# Nanobody mutations against an HMA domain

The target was an HMA domain-containing protein from Pseudomonadota, possibly a single domain of it.

Target sequence: MKIEILDIAGPITAEAAEAAGARLKALQGVQHVSFFDAPASLHARLEDIAPTRAELVAVLEQAGVRVEAPRHPHASGSCCGGCGS

Starting nanobody: EVQLVESGGGLVQPGGSLRLSCAASGSISRFYFKAWYRQAPGKGRELVAGIEIDGFIYYADSVKGRFTISRDNAKNTLYLQMNSLRPEDTAVYYCAFARRISSTFYYRIYWGQGTLVTVSS

This is the structural model for those sequences.
Amino acid sequence: MKIEILDIAGPITAEAAEAAGARLKALQGVQHVSFFDAPASLHARLEDIAPTRAELVAVLEQAGVRVEAPRHPHASGSCCGGCGS
Amino acid sequence: EVQLVESGGGLVQPGGSLRLSCAASGSISRFYFKAWYRQAPGKGRELVAGIEIDGFIYYADSVKGRFTISRDNAKNTLYLQMNSLRPEDTAVYYCAFARRISSTFYYRIYWGQGTLVTVSS
């Protein structure tokens, strides 16, 4: 059992999260899917035999959800969505 | 709405230990995801460790074996025990709790203000 974390480019709506989540949950080996709003991200809990990161990204893009680079893009320099206080 | 207050940060030498605490203004047991993130100067915020509502625990590879996340539901507090600290662990550490805002897949993250950890000789 493992977790895959994908950073999402830009804000995600509840509607997009529900549509993309349903598609991801239907894949073999996907146990749980959580979309977070700020900073926008996806956490997917995966069985040992599960979709690859690339397959997850493809499903997200088909649902209109863009994924940032495979790890923290420190080169982006952009503020995370949770920087307000 | 929940308020989160981190504490326990400070200056420590390499190899040292710190224990971070995150006190919540309400019950933490109903949050689907409870986690520690960190942000080093000039870098993005990264997940360090998390606990899902069913007790599943996750660590970033960079801290696995050195950091331990835990919680005390009776005290509404999340902890991060940080051992064998390294200069690259220097960052502002943020506590984060996520609550579901749709019936299925979408969550809101609530953030603390952050506590600074500096690891320097």

The site combined a helical stretch of the target (A14 to K25), strands carrying I3, I5, H32 to F36, H43 and R45, and adjoining loops. Numbering is sequential along each chain, with no antibody scheme. All structures and binding effects were computed rather than measured, and may be mistaken.

Each design mutated the template, the best nanobody up to that point. Mutated positions always belong to the binder.

## Design 1

A98->F with Y106->K sent predicted binding sharply downward. In CDR3, A98 had touched target F36, while Y106 lay among target I12, T13, A14, A17, F35 and D37. The mutant had no reliable pose, so neither mutation could be singled out.

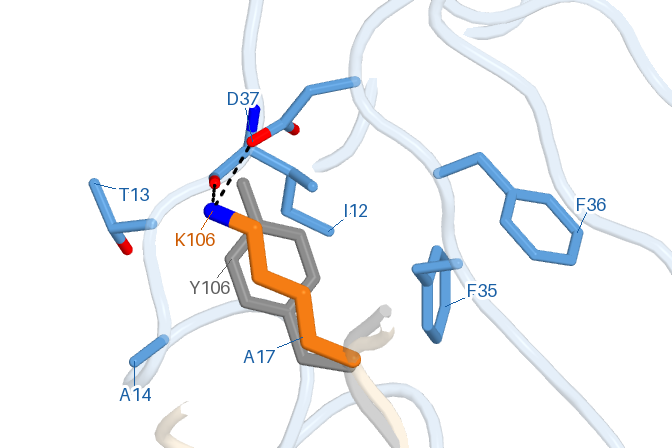
Y106->K near target I12, A17 and F35, with the old side chain gray, the new one orange and target residues blue. Each close-up shows one of several predicted models, with close polar atoms joined by dashes; the text follows the consensus of the predictions, so the two can differ.

## Design 2

In the presence of Y58->N and Y106->D, predicted binding appeared greatly diminished. Y58 in CDR2 had covered target I3 and I5. No dependable pose emerged, perhaps because small polar residues replaced rings on largely nonpolar surfaces.

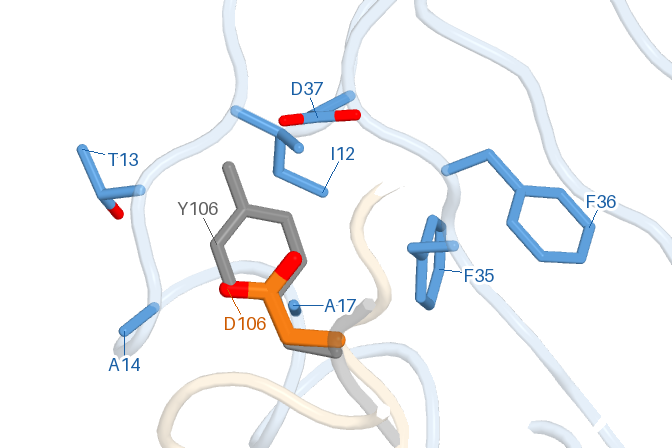
Y106->D near target A14, F35 and D37.

## Design 3

Engineered into the template, T104->V and F105->L loosened modelled binding. Valine lost threonine's faint contact with target E18. F105 had filled the space between target E18, G21, A22, K25 and V33. Leucine kept the backbone hydrogen bond to target F35 but reached only G21 and V33, suggesting it was too small.

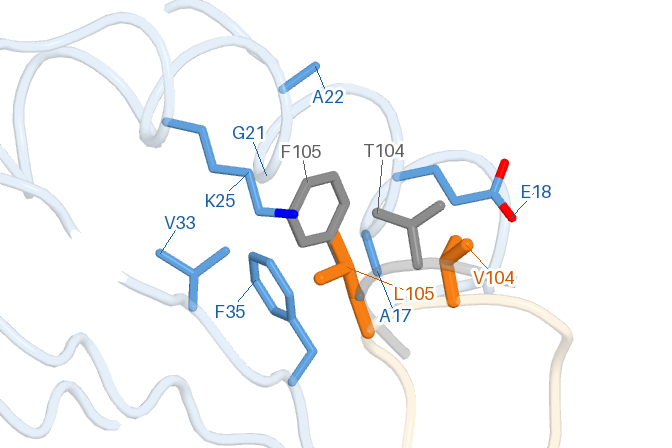
T104->V and F105->L near target E18, G21 and V33.

## Design 4

Predicted binding by the F105->L, Y106->A variant trailed the template's by far. No convincing pose remained. Since L105 had still docked in design 3, stripping the ring from 106 probably added to the damage.

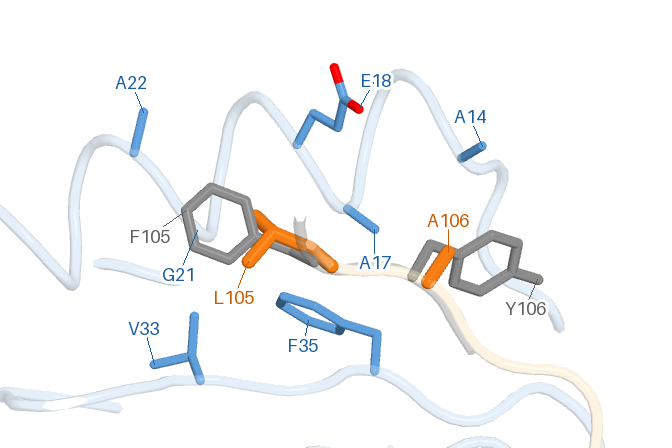
F105->L and Y106->A near target A17, V33 and F35.

## Design 5

The expected effect of Y32->F and T104->E on affinity was beneficial. In CDR1, F32 met target H32, where tyrosine had made no lasting contact. E104 replaced a glancing touch on target E18 with a salt bridge to target K25. Binder E52 also gained a hydrogen bond to target H32, although S102 and F105 lost theirs to target E18. Either mutation could have supplied the gain, and both entered the template.

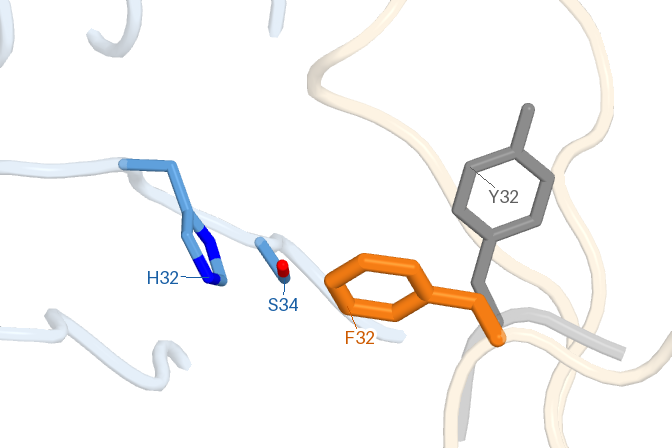
Y32->F near target H32 and S34.

## Design 6

With F105->I and Y106->F, the direction of predicted binding was downward. The pose shifted, and isoleucine touched target V33 and F35 but abandoned the helix. F106 stayed in tyrosine's pocket, without the hydrogen bond to the target I12 backbone. The lost helix contacts seemed the likelier cost.

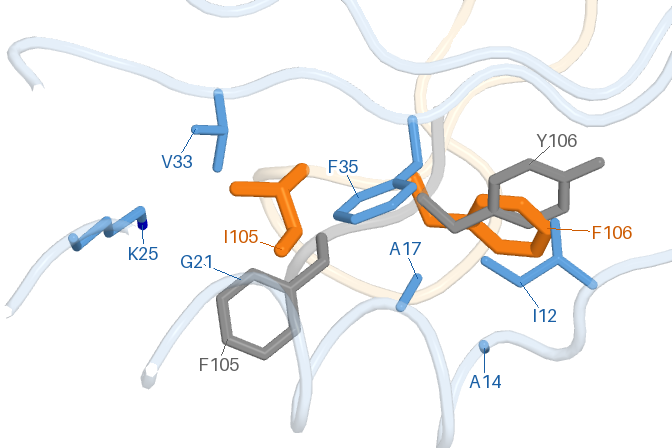
F105->I and Y106->F near target I12, A17 and V33.

## Design 7

Given D54->G and Y58->F, modelled binding appeared diminished. Glycine removed a CDR2 salt bridge to target R45. F58 still touched target I3 but lacked the hydroxyl that had bonded to target H43 in this template. Either polar loss could have mattered.

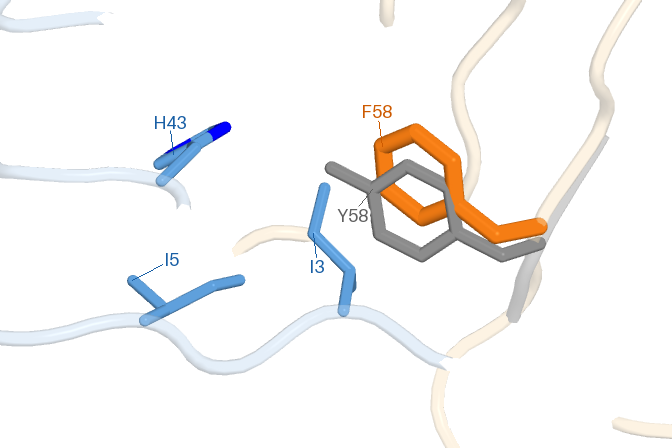
Y58->F near target I3, I5 and H43.

## Design 8

Introducing Y106->F and I109->N tightened predicted binding. F106 again gave up the hydrogen bond to target I12 but nestled against it, suggesting that the ring mattered more than the hydroxyl. In CDR3, N109 traded contacts with target F36 and D37 for a hydrogen bond to the target A38 backbone. Framework Y37 also reached target P39. The pair was carried forward, with the credit undivided.

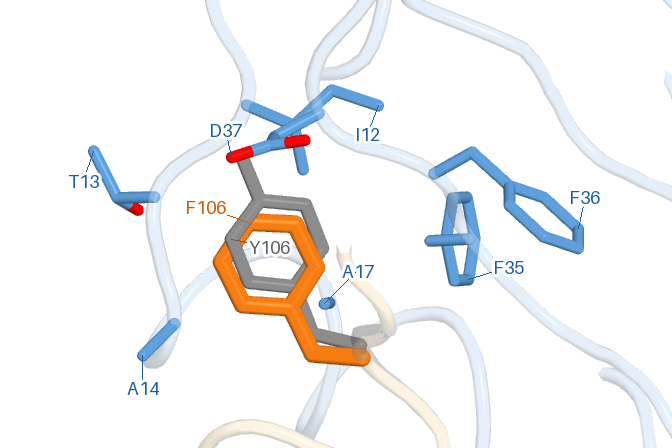
Y106->F near target I12, A14 and F35.

## Design 9

For the Y58->F, F105->L variant, computed binding fell far behind the template's. F58 kept target I3 but lost I5. Leucine again missed target E18, A22 and K25, consistent with an underfilled pocket.

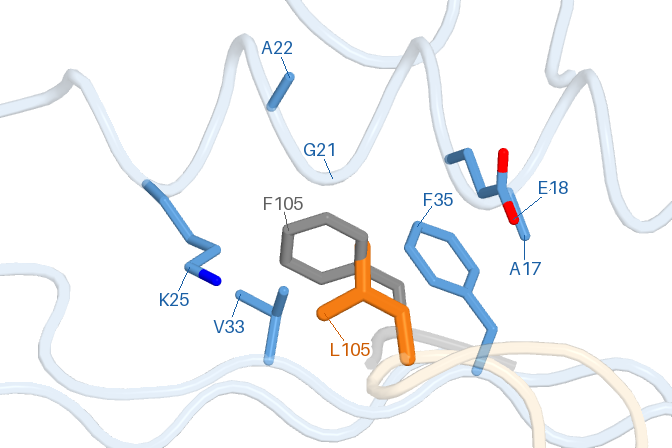
F105->L near target G21, A22 and V33.

## Design 10

The predicted effect of F56->L and Y107->K was strongly detrimental. L56 in CDR2 retained target I3 and R45 but released M1 and K2. Y107 had rested on target S34 and F36, pairing its backbone with F35 and D37. Lysine formed a salt bridge to target D37, but that pairing vanished and the pose moved. The charge pair apparently could not compensate.

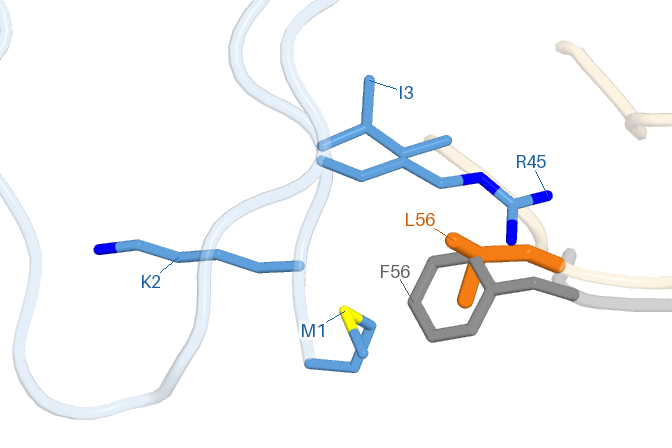
F56->L near target M1, I3 and R45.

## Design 11

F56->M with F105->D drove expected binding steeply downward. Methionine preserved the contacts of F56. Aspartate gave up the ring's pocket contacts and paired with target K25, while binder E104 lost that partner and sat near the like-charged target E18. This pointed toward 105 as the main cause.

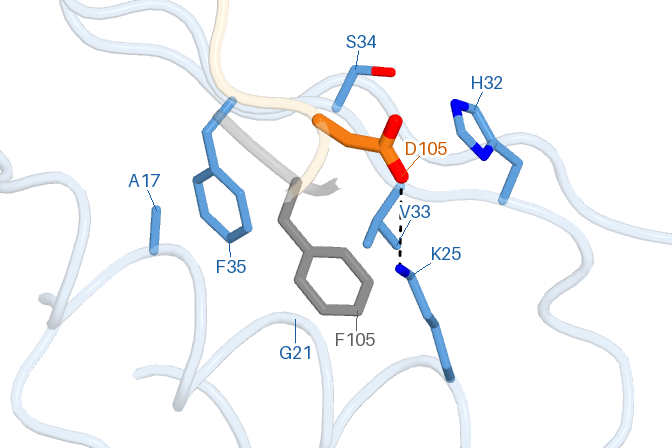
F105->D near target K25, H32 and F35.

## Design 12

With E104->T and F106->W present, predicted binding appeared reduced. Threonine exchanged the salt bridge to target K25 for a backbone hydrogen bond to E18. Tryptophan stayed in the pocket, losing target T13 and gaining F36. The contacts did not settle which mutation was costly.

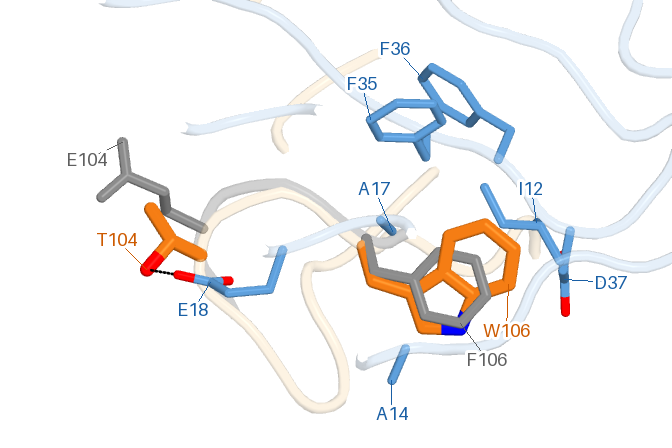
E104->T and F106->W near target A14, E18 and F35.

## Design 13

Placed in the template, A98->F and Y107->R greatly loosened modelled binding. Both original residues had touched target F36, and no trustworthy pose survived. As in design 1, phenylalanine may have crowded a space suited to alanine, while arginine removed the ring at 107.

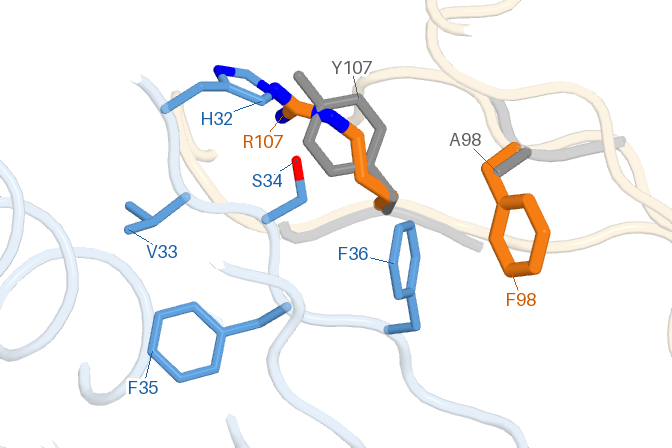
A98->F and Y107->R near target S34 and F36.

## Design 14

Predicted binding by the D54->E, F56->D variant lagged far behind the template's. E54 kept the salt bridge to target R45, and D56 added its own, but the ring's contacts with target M1, K2 and I3 disappeared. Extra charge seemed a poor substitute for nonpolar coverage.

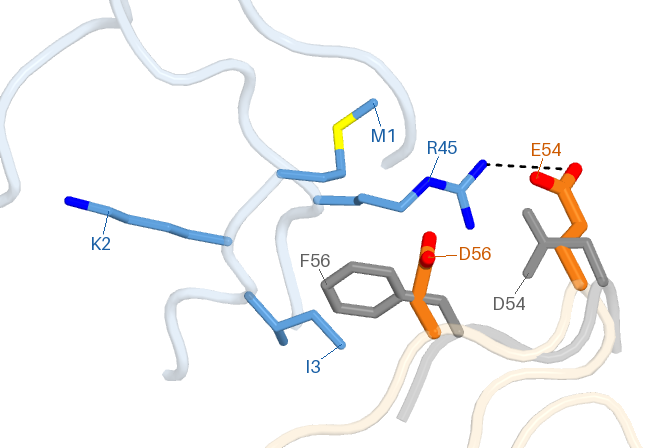
D54->E and F56->D near target I3 and R45.

## Design 15

The computed effect of F33->I and E52->T on affinity was detrimental. I33 in CDR1 kept target F36 but lost H43. In CDR2, E52 had touched target I3, hydrogen-bonded to H32 and formed a salt bridge with R45, whereas threonine only grazed R45. Both smaller side chains probably left the sheet less covered.

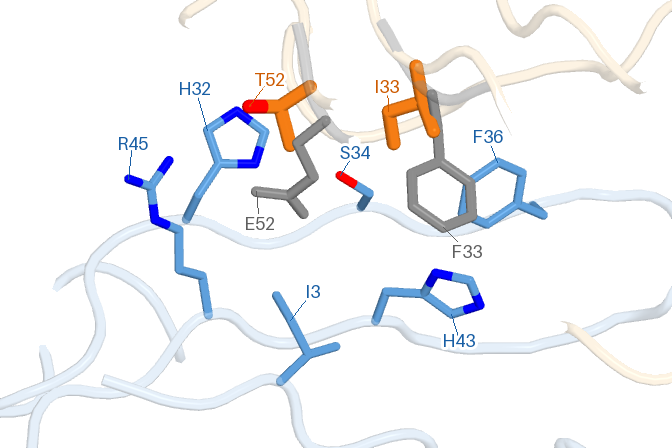
F33->I and E52->T near target F36, H43 and R45.

## Design 16

After I101->F and F105->Q, predicted binding went sharply downward. Position 101 in CDR3 made no stable target contact either way. Glutamine kept the backbone bond to target F35 but otherwise touched only K25, and binder E104 lost its salt bridge. The emptied pocket was the likelier explanation.

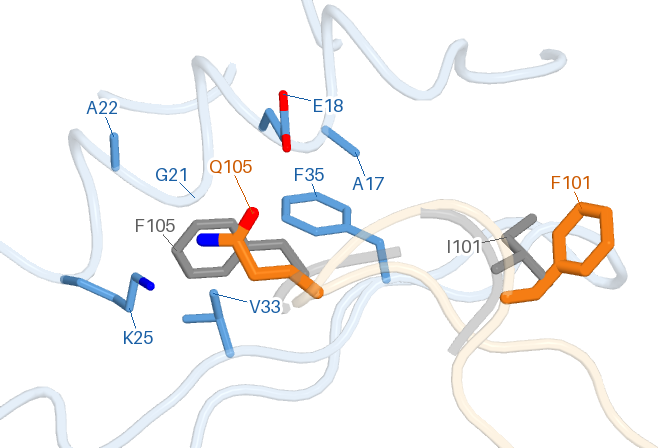
I101->F and F105->Q, with target G21, K25 and V33.

## Design 17

In the presence of F105->W and F106->N, expected binding appeared much diminished. Tryptophan reproduced the contacts of F105, although binder E104 lost its salt bridge. Asparagine merely brushed target A14, A17 and F35, again suggesting that 106 needed a ring.

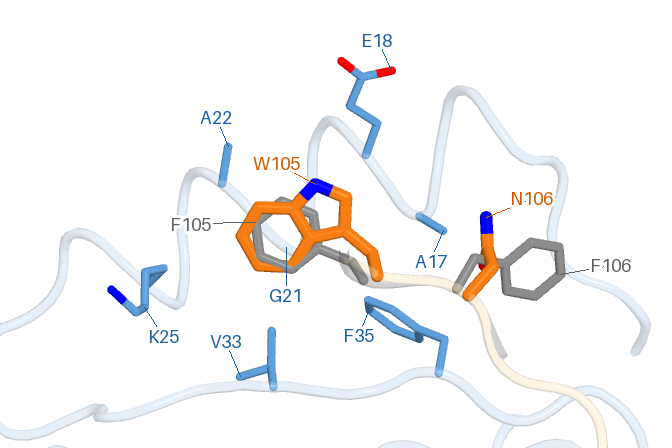
F105->W and F106->N near target A17, V33 and F35.

## Design 18

Engineered into the template, E52->Y and S102->L tightened predicted binding. Tyrosine surrendered the bonds to target H32 and R45, kept I3 and hydrogen-bonded to H43. In CDR3, leucine settled against target A14, which serine had only skimmed. Binder F32 also reached target F36, while E104 lost its salt bridge to target K25. Better surface coverage may have outweighed the lost charge pairs. Both mutations were retained.

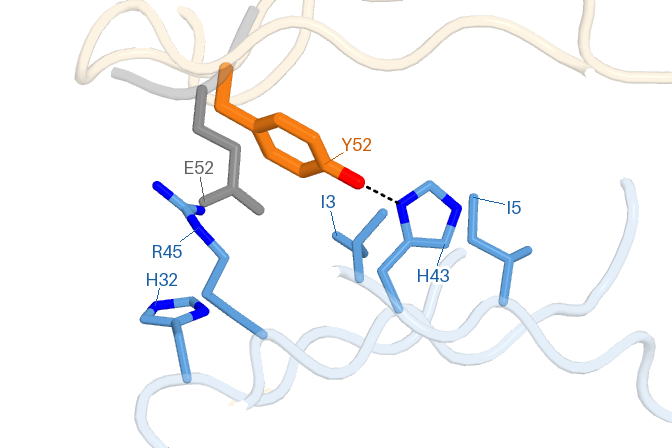
E52->Y near target I3, H43 and R45.

## The resulting nanobody

Design 18 was the best overall, with a confidently modelled interface and predicted binding far above the start. It carried Y32->F, E52->Y, S102->L, T104->E, Y106->F and I109->N.

Final sequence: EVQLVESGGGLVQPGGSLRLSCAASGSISRFFFKAWYRQAPGKGRELVAGIYIDGFIYYADSVKGRFTISRDNAKNTLYLQMNSLRPEDTAVYYCAFARRILSEFFYRNYWGQGTLVTVSS

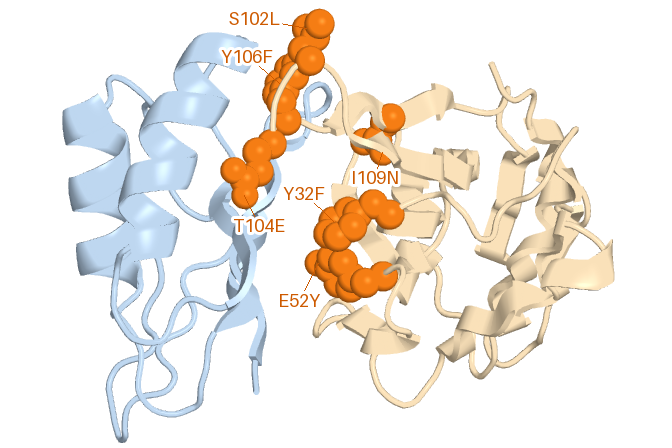
The final complex, with the target pale blue, the binder pale orange and side chains differing from the start as orange spheres.

## What the target wants

The predictions favored an aromatic CDR3 core at 105 to 107, with its backbone paired to target F35 and D37. Binder F105 fitted between the target helix and V33, F106 lay among target I12, A14, A17 and F35, and Y107 covered target S34 and F36.

Across the sheet, they favored binder rings at 32, 33, 52, 56 and 58, with a small residue at 98. At the edges, they favored binder L102 against target A14, N109 bonding to the target A38 backbone, and the salt bridges from binder D54 to target R45 and binder R108 to target D37. The salt bridges from binder 52 and 104 appeared dispensable.

The models disfavored smaller or polar residues at 105 and 106, bulk at 98, and trading a ring for a charge, even when a salt bridge formed. Because mutations came in pairs, each single-position preference remains an inference.